# A nanobody against a Paraburkholderia phage protein, mutation by mutation

The starting design was a 122-residue nanobody modelled against a phage protein from Paraburkholderia, sitting across a helix and the neighbouring strands and loop. All structures and binding effects described here were computed, and none was measured.

Target: MEITYSSCTLGVTAGVADGNVVANVRIYRPGAEDISAETYEFQVPGHFVDGKEAITFATEWAKEWIDEHCV

Starting nanobody: QVQLVETGGGLVQAGGSLRLSCAASGNDSVFSVMGWYRQAPGKQRELVAAIFLSGVPYYADSVQGRFTISRDNAKNAVYLQMNSLTPEDTAVYFCNAQLFPRERPDEVDEYWGQGTQVTVSS

Structure prediction before any mutation:
């Protein structure tokens, strides 16, 4: 699922890694004058009971990251 | 070096309340995420609650409405108010804190406390 937040594009997915439910985020920061476009990919730290919890938490985690790191 | 120290665990009767506290030392930065996990014997560690620097909280479904998380950025501390406790809440509760990565996946800094026992009896 992709959403736009604070001019960034955020993709959030849930999966399984080493038997644990995990969430991954992909954040596209578009370019601007004198600033290159960037893509960031993170596995969100956490232990989740299911994919719904993982996506809910990771979506807010990514929005908070964008607020801290996007221009 | 960062240390997280939990206090406030203990033994309580079902229906009772406890307040957990966690203070961080050794870090001049305000954590991006602070929260609590728990692990009961024979179970996997699970997220209980988290609170972001913005003040937005997250709660697991099993504790929604009963637990309240808050943080004090000046003290670099996080708190968990646990009400209406049941024996199913019995676990070791771990304080957790994260600093967001800048660019790369391996830049995530995550810290754990040693845990505090919460035991809820019938």

Numbering runs sequentially along each chain rather than by an antibody scheme. The binder's CDR2 lay along the target helix from Thr56 to Glu64. CDR3 covered target Trp61, Trp65 and His69 and reached Tyr40, Phe42 and Pro45, while the framework met the target loop around His47. Each mutant was made from, and compared with, the best design so far, called the incumbent.

## The helix face

The first mutant combined F52L and F100A. Binder Phe52 had rested against target Phe57, Glu60, Trp61 and Glu64, and binder Phe100 against Trp61, Glu64, Trp65 and His69. The predicted effect was strongly negative. The nanobody could no longer be placed reliably, so there were no new contacts to read. Losing both rings probably left too little to cover the helix's aromatic surface.

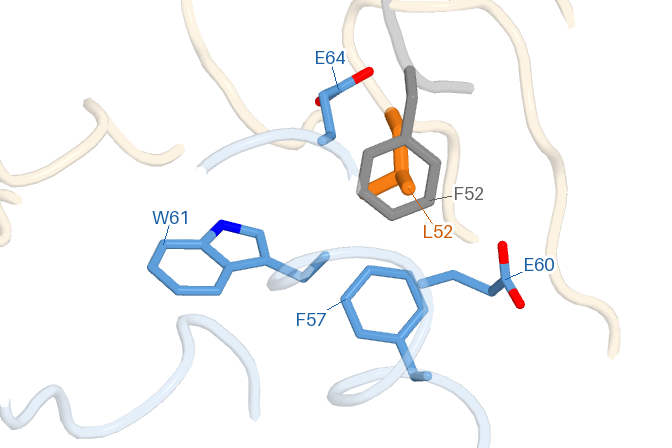
F52L beside target Phe57, Glu60, Trp61 and Glu64, with the old side chain in gray, the new one in orange and target residues in blue. These views use one predicted model apiece and draw its polar contacts as dashes; the description keeps to bonds found in a majority of the models.

S32N changed a CDR1 serine that only grazed target Glu68. It was predicted to improve binding, and this mutant became the incumbent. Asn32 hydrogen-bonded to target Glu64 and Glu68 and also lay against Glu64. Its longer side chain likely brought a donor within reach of carboxylates that serine could not engage. Elsewhere, binder Asp61 gained contact with target Glu53, and binder Tyr37 lost contact with target His47.

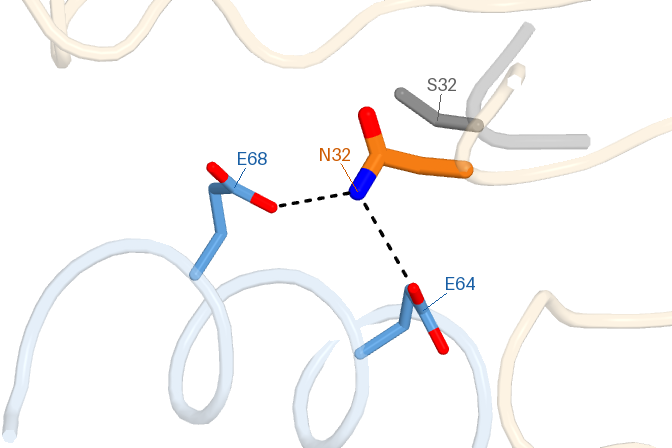
S32N with target Glu64 and Glu68.

## CDR3, the strands and the helix

D106G removed a CDR3 side chain that leaned on target Tyr40. Predicted binding was essentially unchanged, and the incumbent stayed. Glycine only brushed target Tyr40 and Phe42, while binder Pro105 picked up target Trp65. Either the aspartate contributed little or the proline contact made up for it.

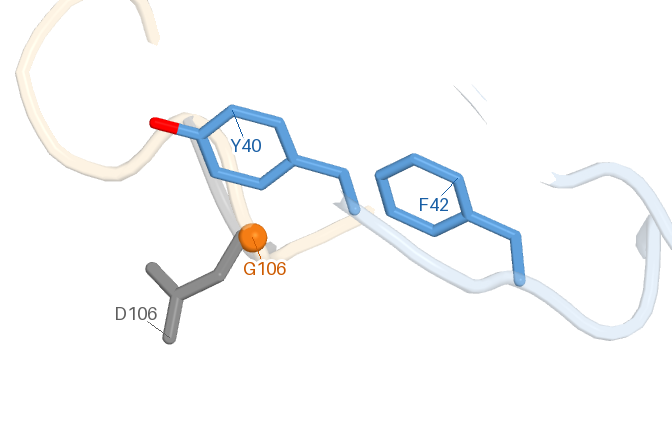
D106G with target Tyr40 and Phe42.

S54N and D106T came together, replacing a serine that in this incumbent scarcely reached target Glu64 and the aspartate on target Tyr40. The pair was computed to be neutral and was not kept. Asn54 skimmed target Glu64 and Asp67, and Thr106 kept the Tyr40 contact, so little seemed gained or lost.

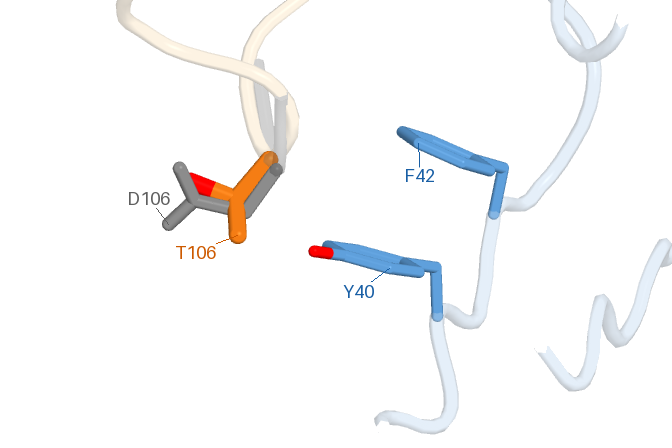
D106T with target Tyr40 and Phe42.

F100Y added a hydroxyl to the ring that now sat among target Trp61, Glu64, Trp65 and Glu68. The mutation was expected to hurt binding. Tyr100 retained all those neighbours and even added hydrogen bonds to Trp61, including to its backbone, so the contacts alone did not explain the result. Burying a hydroxyl may have cost more in lost hydration than the bonds repaid.

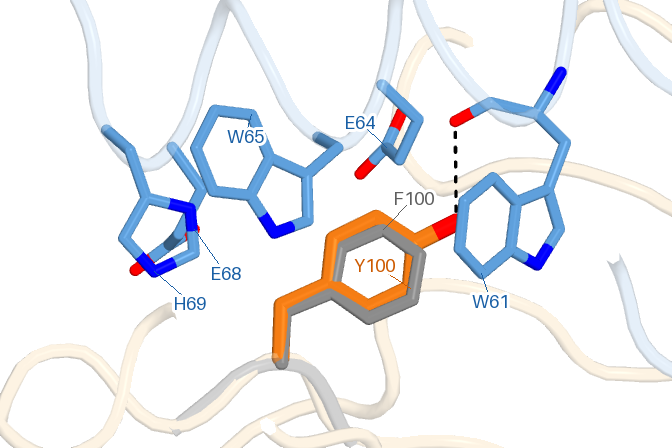
F100Y among target Trp61, Glu64, Trp65, Glu68 and His69.

F52K with F100R put positive charges in place of the two binder rings, which both touched target Trp61 and Glu64 and between them reached Glu60 and Glu68. Predicted binding was sharply reduced, and no dependable bound arrangement emerged. Despite the nearby glutamates, these sites together appeared to need flat, nonpolar surface more than opposite charge.

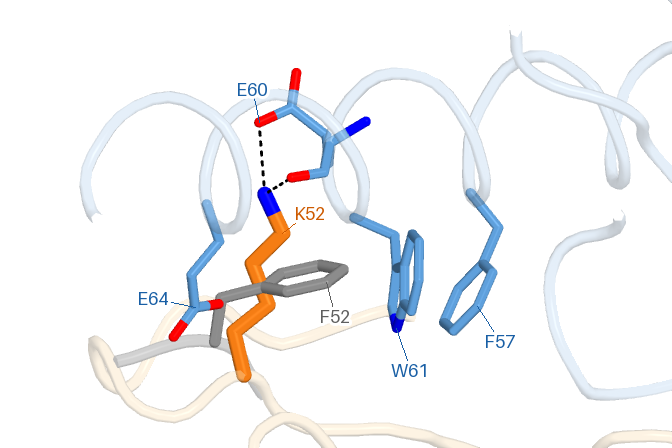
F52K beside target Phe57, Glu60, Trp61 and Glu64.

E103D shortened a CDR3 glutamate that had touched target Tyr40 at the start but had no lasting contact in the incumbent. Its predicted effect was negligible, so Glu103 stayed. The aspartate found no partner either, as would suit a conservative swap outside the contact surface.

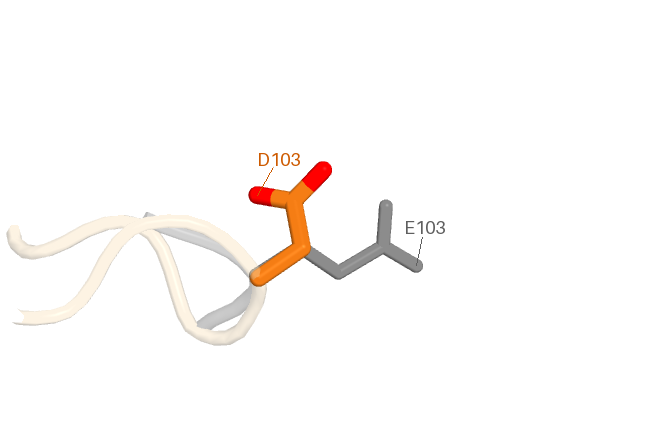
E103D, with no target residue near enough to draw.

D106F placed an aromatic ring where the aspartate met target Tyr40. Predicted binding stayed about level, and the mutation was dropped. Phe106 lay against target Glu38 as well as Tyr40, but extra bulk at this edge apparently bought nothing.

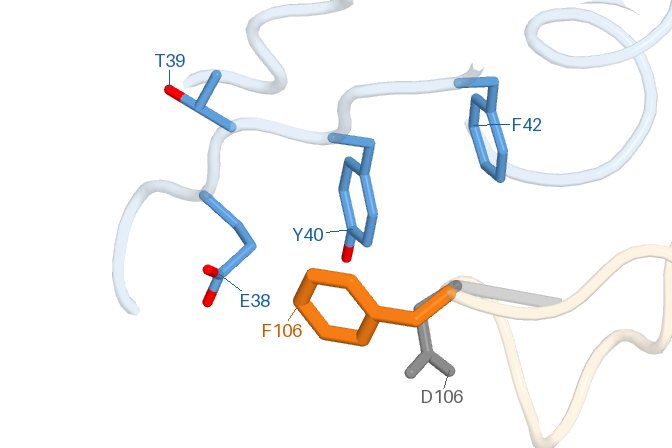
D106F with target Glu38, Thr39, Tyr40 and Phe42.

F100A, on its own, removed the ring from among target Trp61, Glu64, Trp65 and Glu68. This was computed to be highly unfavorable. Alanine made only glancing contact with target Trp65 and His69. Farther away, binder Tyr37 engaged target His47, and binder Tyr58 replaced Asp61 against target Glu53. This single mutation showed how much Phe100 mattered, most likely because a methyl group cannot cover the two tryptophans.

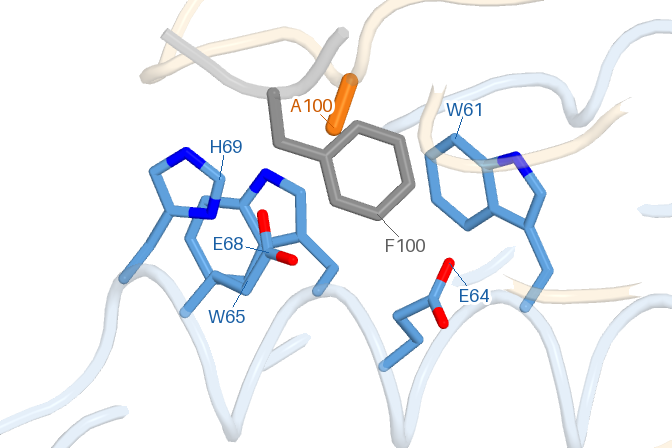
F100A among target Trp61, Glu64, Trp65, Glu68 and His69.

F52G was paired with V108F. Binder Phe52 had covered target Phe57, Glu60, Trp61 and Glu64, and binder Val108 had touched Phe42 and Trp61. The combination was predicted to impair binding. Gly52 hardly reached target Glu64, which binder Val33 now contacted, while Phe108 kept valine's partners and added target Pro45. The missing ring at 52 was the likelier cause, although neither mutation was tested alone.

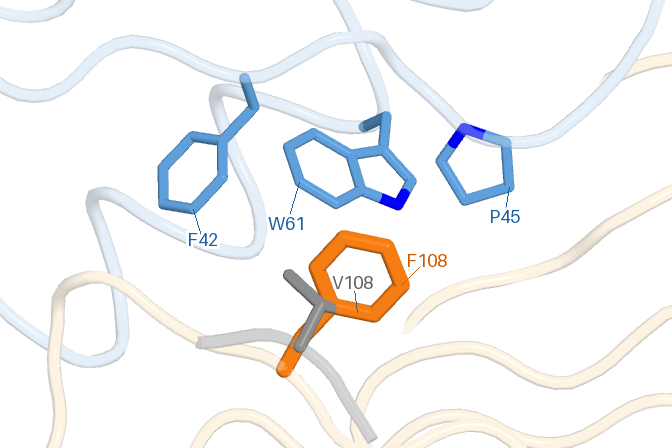
V108F with target Phe42, Pro45 and Trp61.

## CDR2 and the interface rim

Y58F and D109Y changed a CDR2 tyrosine lying on target Thr56 and Phe57 and a CDR3 aspartate with no persistent target contact. The predicted effect was positive, and both joined S32N in the new incumbent. Phe58 kept its neighbours and added target Glu53, while Tyr109 stayed clear of the target. Binder Pro105 gained target Trp65, and binder Asp61 moved off Glu53, giving up a backbone hydrogen bond but also separating two negative charges. That relief or a closer fit of the ring may have helped, but the credit could not be assigned to either mutation.

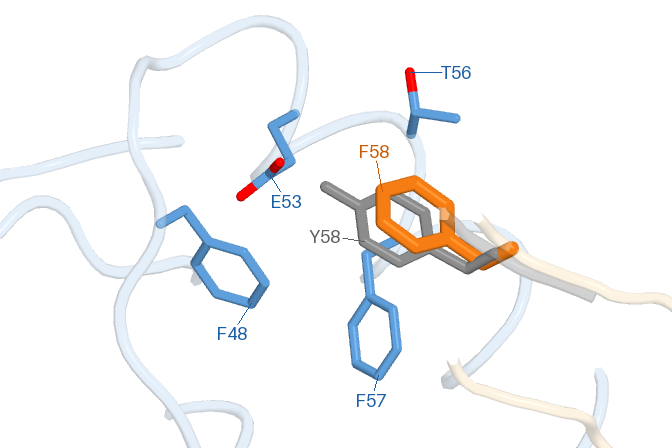
Y58F with target Phe48, Glu53, Thr56 and Phe57.

V30I, at a CDR1 position without a regular target partner, was combined with D106G at the contact with target Tyr40. The pair was expected to neither help nor hurt, and was not carried forward. Ile30 remained unengaged, and Gly106 again just grazed target Tyr40 and Phe42, reinforcing the impression that the side chain at 106 was dispensable.

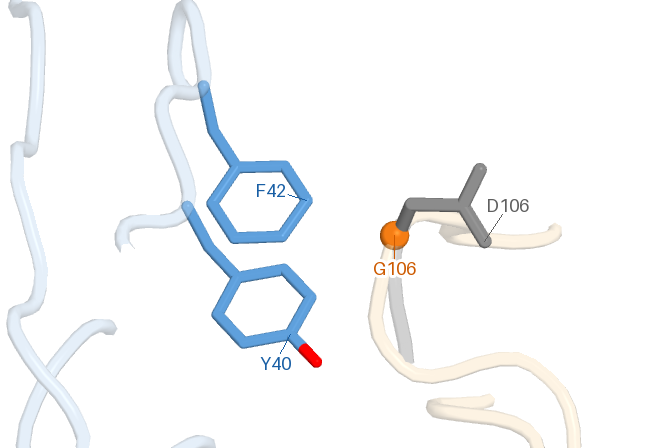
D106G next to target Tyr40 and Phe42.

L53V and S54T altered neighbouring CDR2 residues, both now hydrogen-bonded through their backbones to target Glu64. Predicted binding was reduced. Both new residules kept only a faint contact with Glu64, and binder Val56 lost target Glu60. Valine and threonine branch close to the main chain, so one or both may have disturbed the turn that aimed those backbone groups at the glutamate.

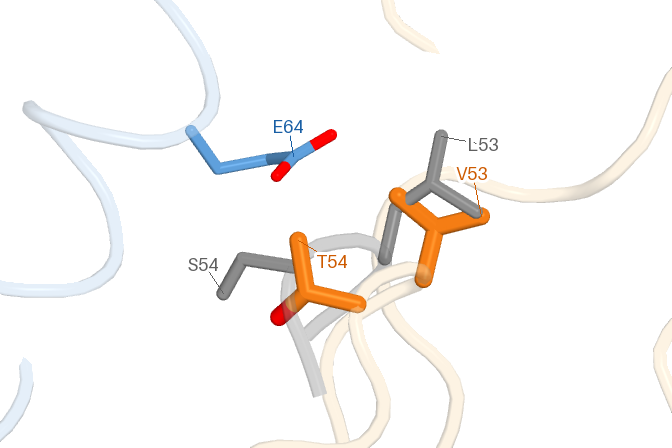
L53V and S54T with target Glu64.

V56Y enlarged the valine resting on target Glu60, and F58Y in the same mutant returned a hydroxyl to the ring on target Glu53, Thr56 and Phe57. Together they were computed to be unfavorable. Tyr56 found nothing beyond Glu60, and Tyr58 retained only Phe57. Binder Asp61 again approached the like-charged target Glu53, though binder Pro101 gained a backbone hydrogen bond to target His69. This fitted a preference for phenylalanine at 58, but bulk at 56 could also have been responsible.

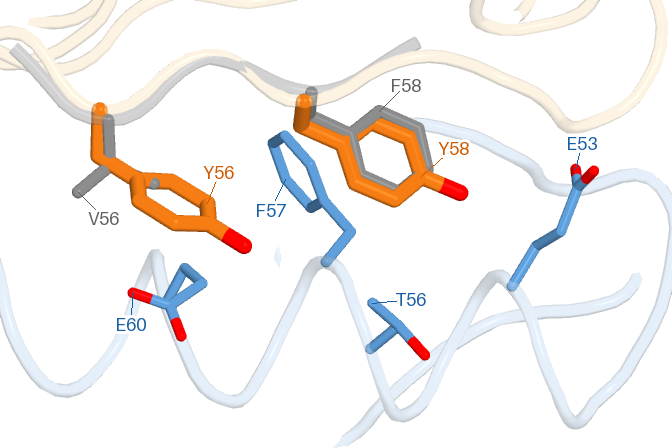
V56Y and F58Y with target Glu53, Thr56, Phe57 and Glu60.

## Around target Glu64 and Glu68

R102Y with D106H replaced an arginine salt-bridged to target Glu68 and the aspartate on target Tyr40. There was no appreciable change in predicted binding, and the incumbent held. Tyr102 only brushed target Glu68 and His69, while His106 kept Tyr40 and hydrogen-bonded to target Glu38. The salt bridge may have been worth little, or the new bond may have offset its loss.

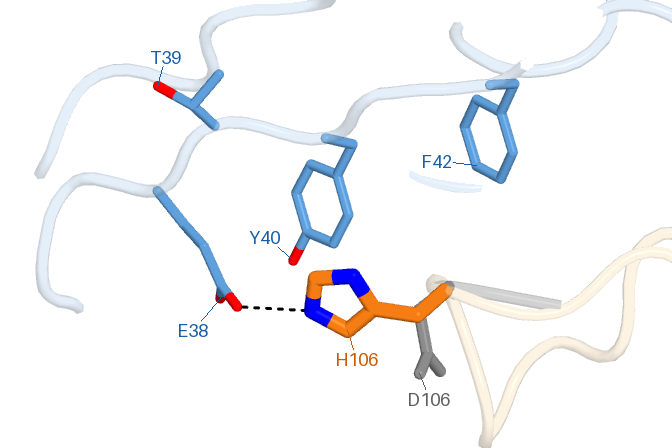
D106H with target Glu38, Thr39, Tyr40 and Phe42.

N32R and F100R substituted arginines for the asparagine bonded to target Glu64 and Glu68 and for the ring between those glutamates and target Trp61 and Trp65. The pair was predicted to impair binding severely. Arg32 formed a salt bridge with Glu68 but let go of Glu64, and binder Arg102 lost its own bridge. Arg100 touched only the tryptophans. New contacts from binder Gln44 to target Gly19 and binder Val108 to target Pro45 did not compensate. Given the F100A result, losing the ring probably explained much of the drop.

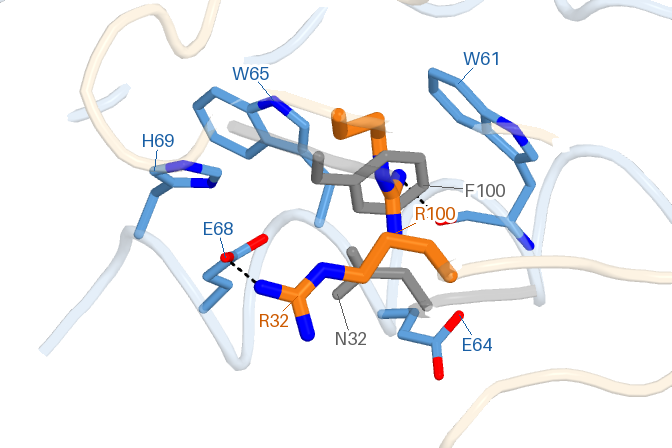
N32R and F100R among target Trp61, Glu64, Trp65, Glu68 and His69.

N32S and Y109D restored two starting residues, replacing the asparagine on target Glu64 and Glu68 and a tyrosine with no stable target contact. The predicted effect was negative. Ser32 scarcely reached Glu68, and Asp109 remained unengaged. Binder Leu53 and Ser54 lost their backbone bonds to Glu64, and binder Arg102 its salt bridge, although the framework gained contacts with target His47 and Val49. Taken with the earlier S32N result, this suggested that Asn32 helped organize the polar contacts, while leaving a role for Tyr109 open.

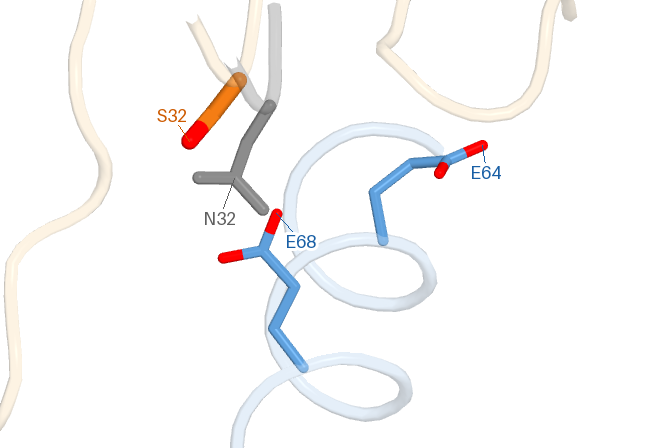
N32S with target Glu64 and Glu68.

## The whole interface

The best design overall carried S32N, Y58F and D109Y. Its predicted binding was greatly improved over the start, and its interface was modelled with confidence.

Final nanobody: QVQLVETGGGLVQAGGSLRLSCAASGNDSVFNVMGWYRQAPGKQRELVAAIFLSGVPFYADSVQGRFTISRDNAKNAVYLQMNSLTPEDTAVYFCNAQLFPRERPDEVYEYWGQGTQVTVSS

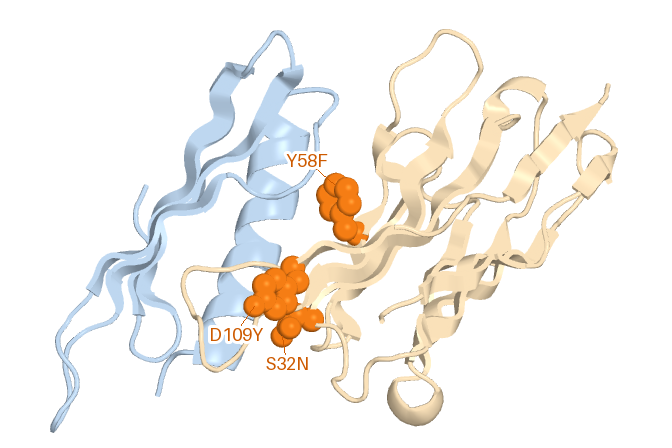
The final complex, with the target in pale blue, the binder in pale orange and side chains that differ from the start as orange spheres.

The predictions favored nonpolar rings along the target helix. The clearest case was binder Phe100 on target Trp61 and Trp65, where even tyrosine was unfavorable. Binder Phe52 on target Phe57 and Trp61, and binder Phe58 on target Thr56 and Phe57, were supported only by paired mutations. Beside this core, the predictions favored hydrogen-bond donors for the target's glutamates: Asn32 for Glu64 and Glu68, and the backbone of binder Leu53 and Ser54 for Glu64.

Binder position 106 accepted small, polar and aromatic residues without predicted gain, and the swaps tried at 30, 102 and 103 were also tolerated. The changes to avoid, by these predictions, were shrinking or charging the rings at 52 and 100, introducing β-branched residues at 53 and 54 together, and placing tyrosines at both 56 and 58.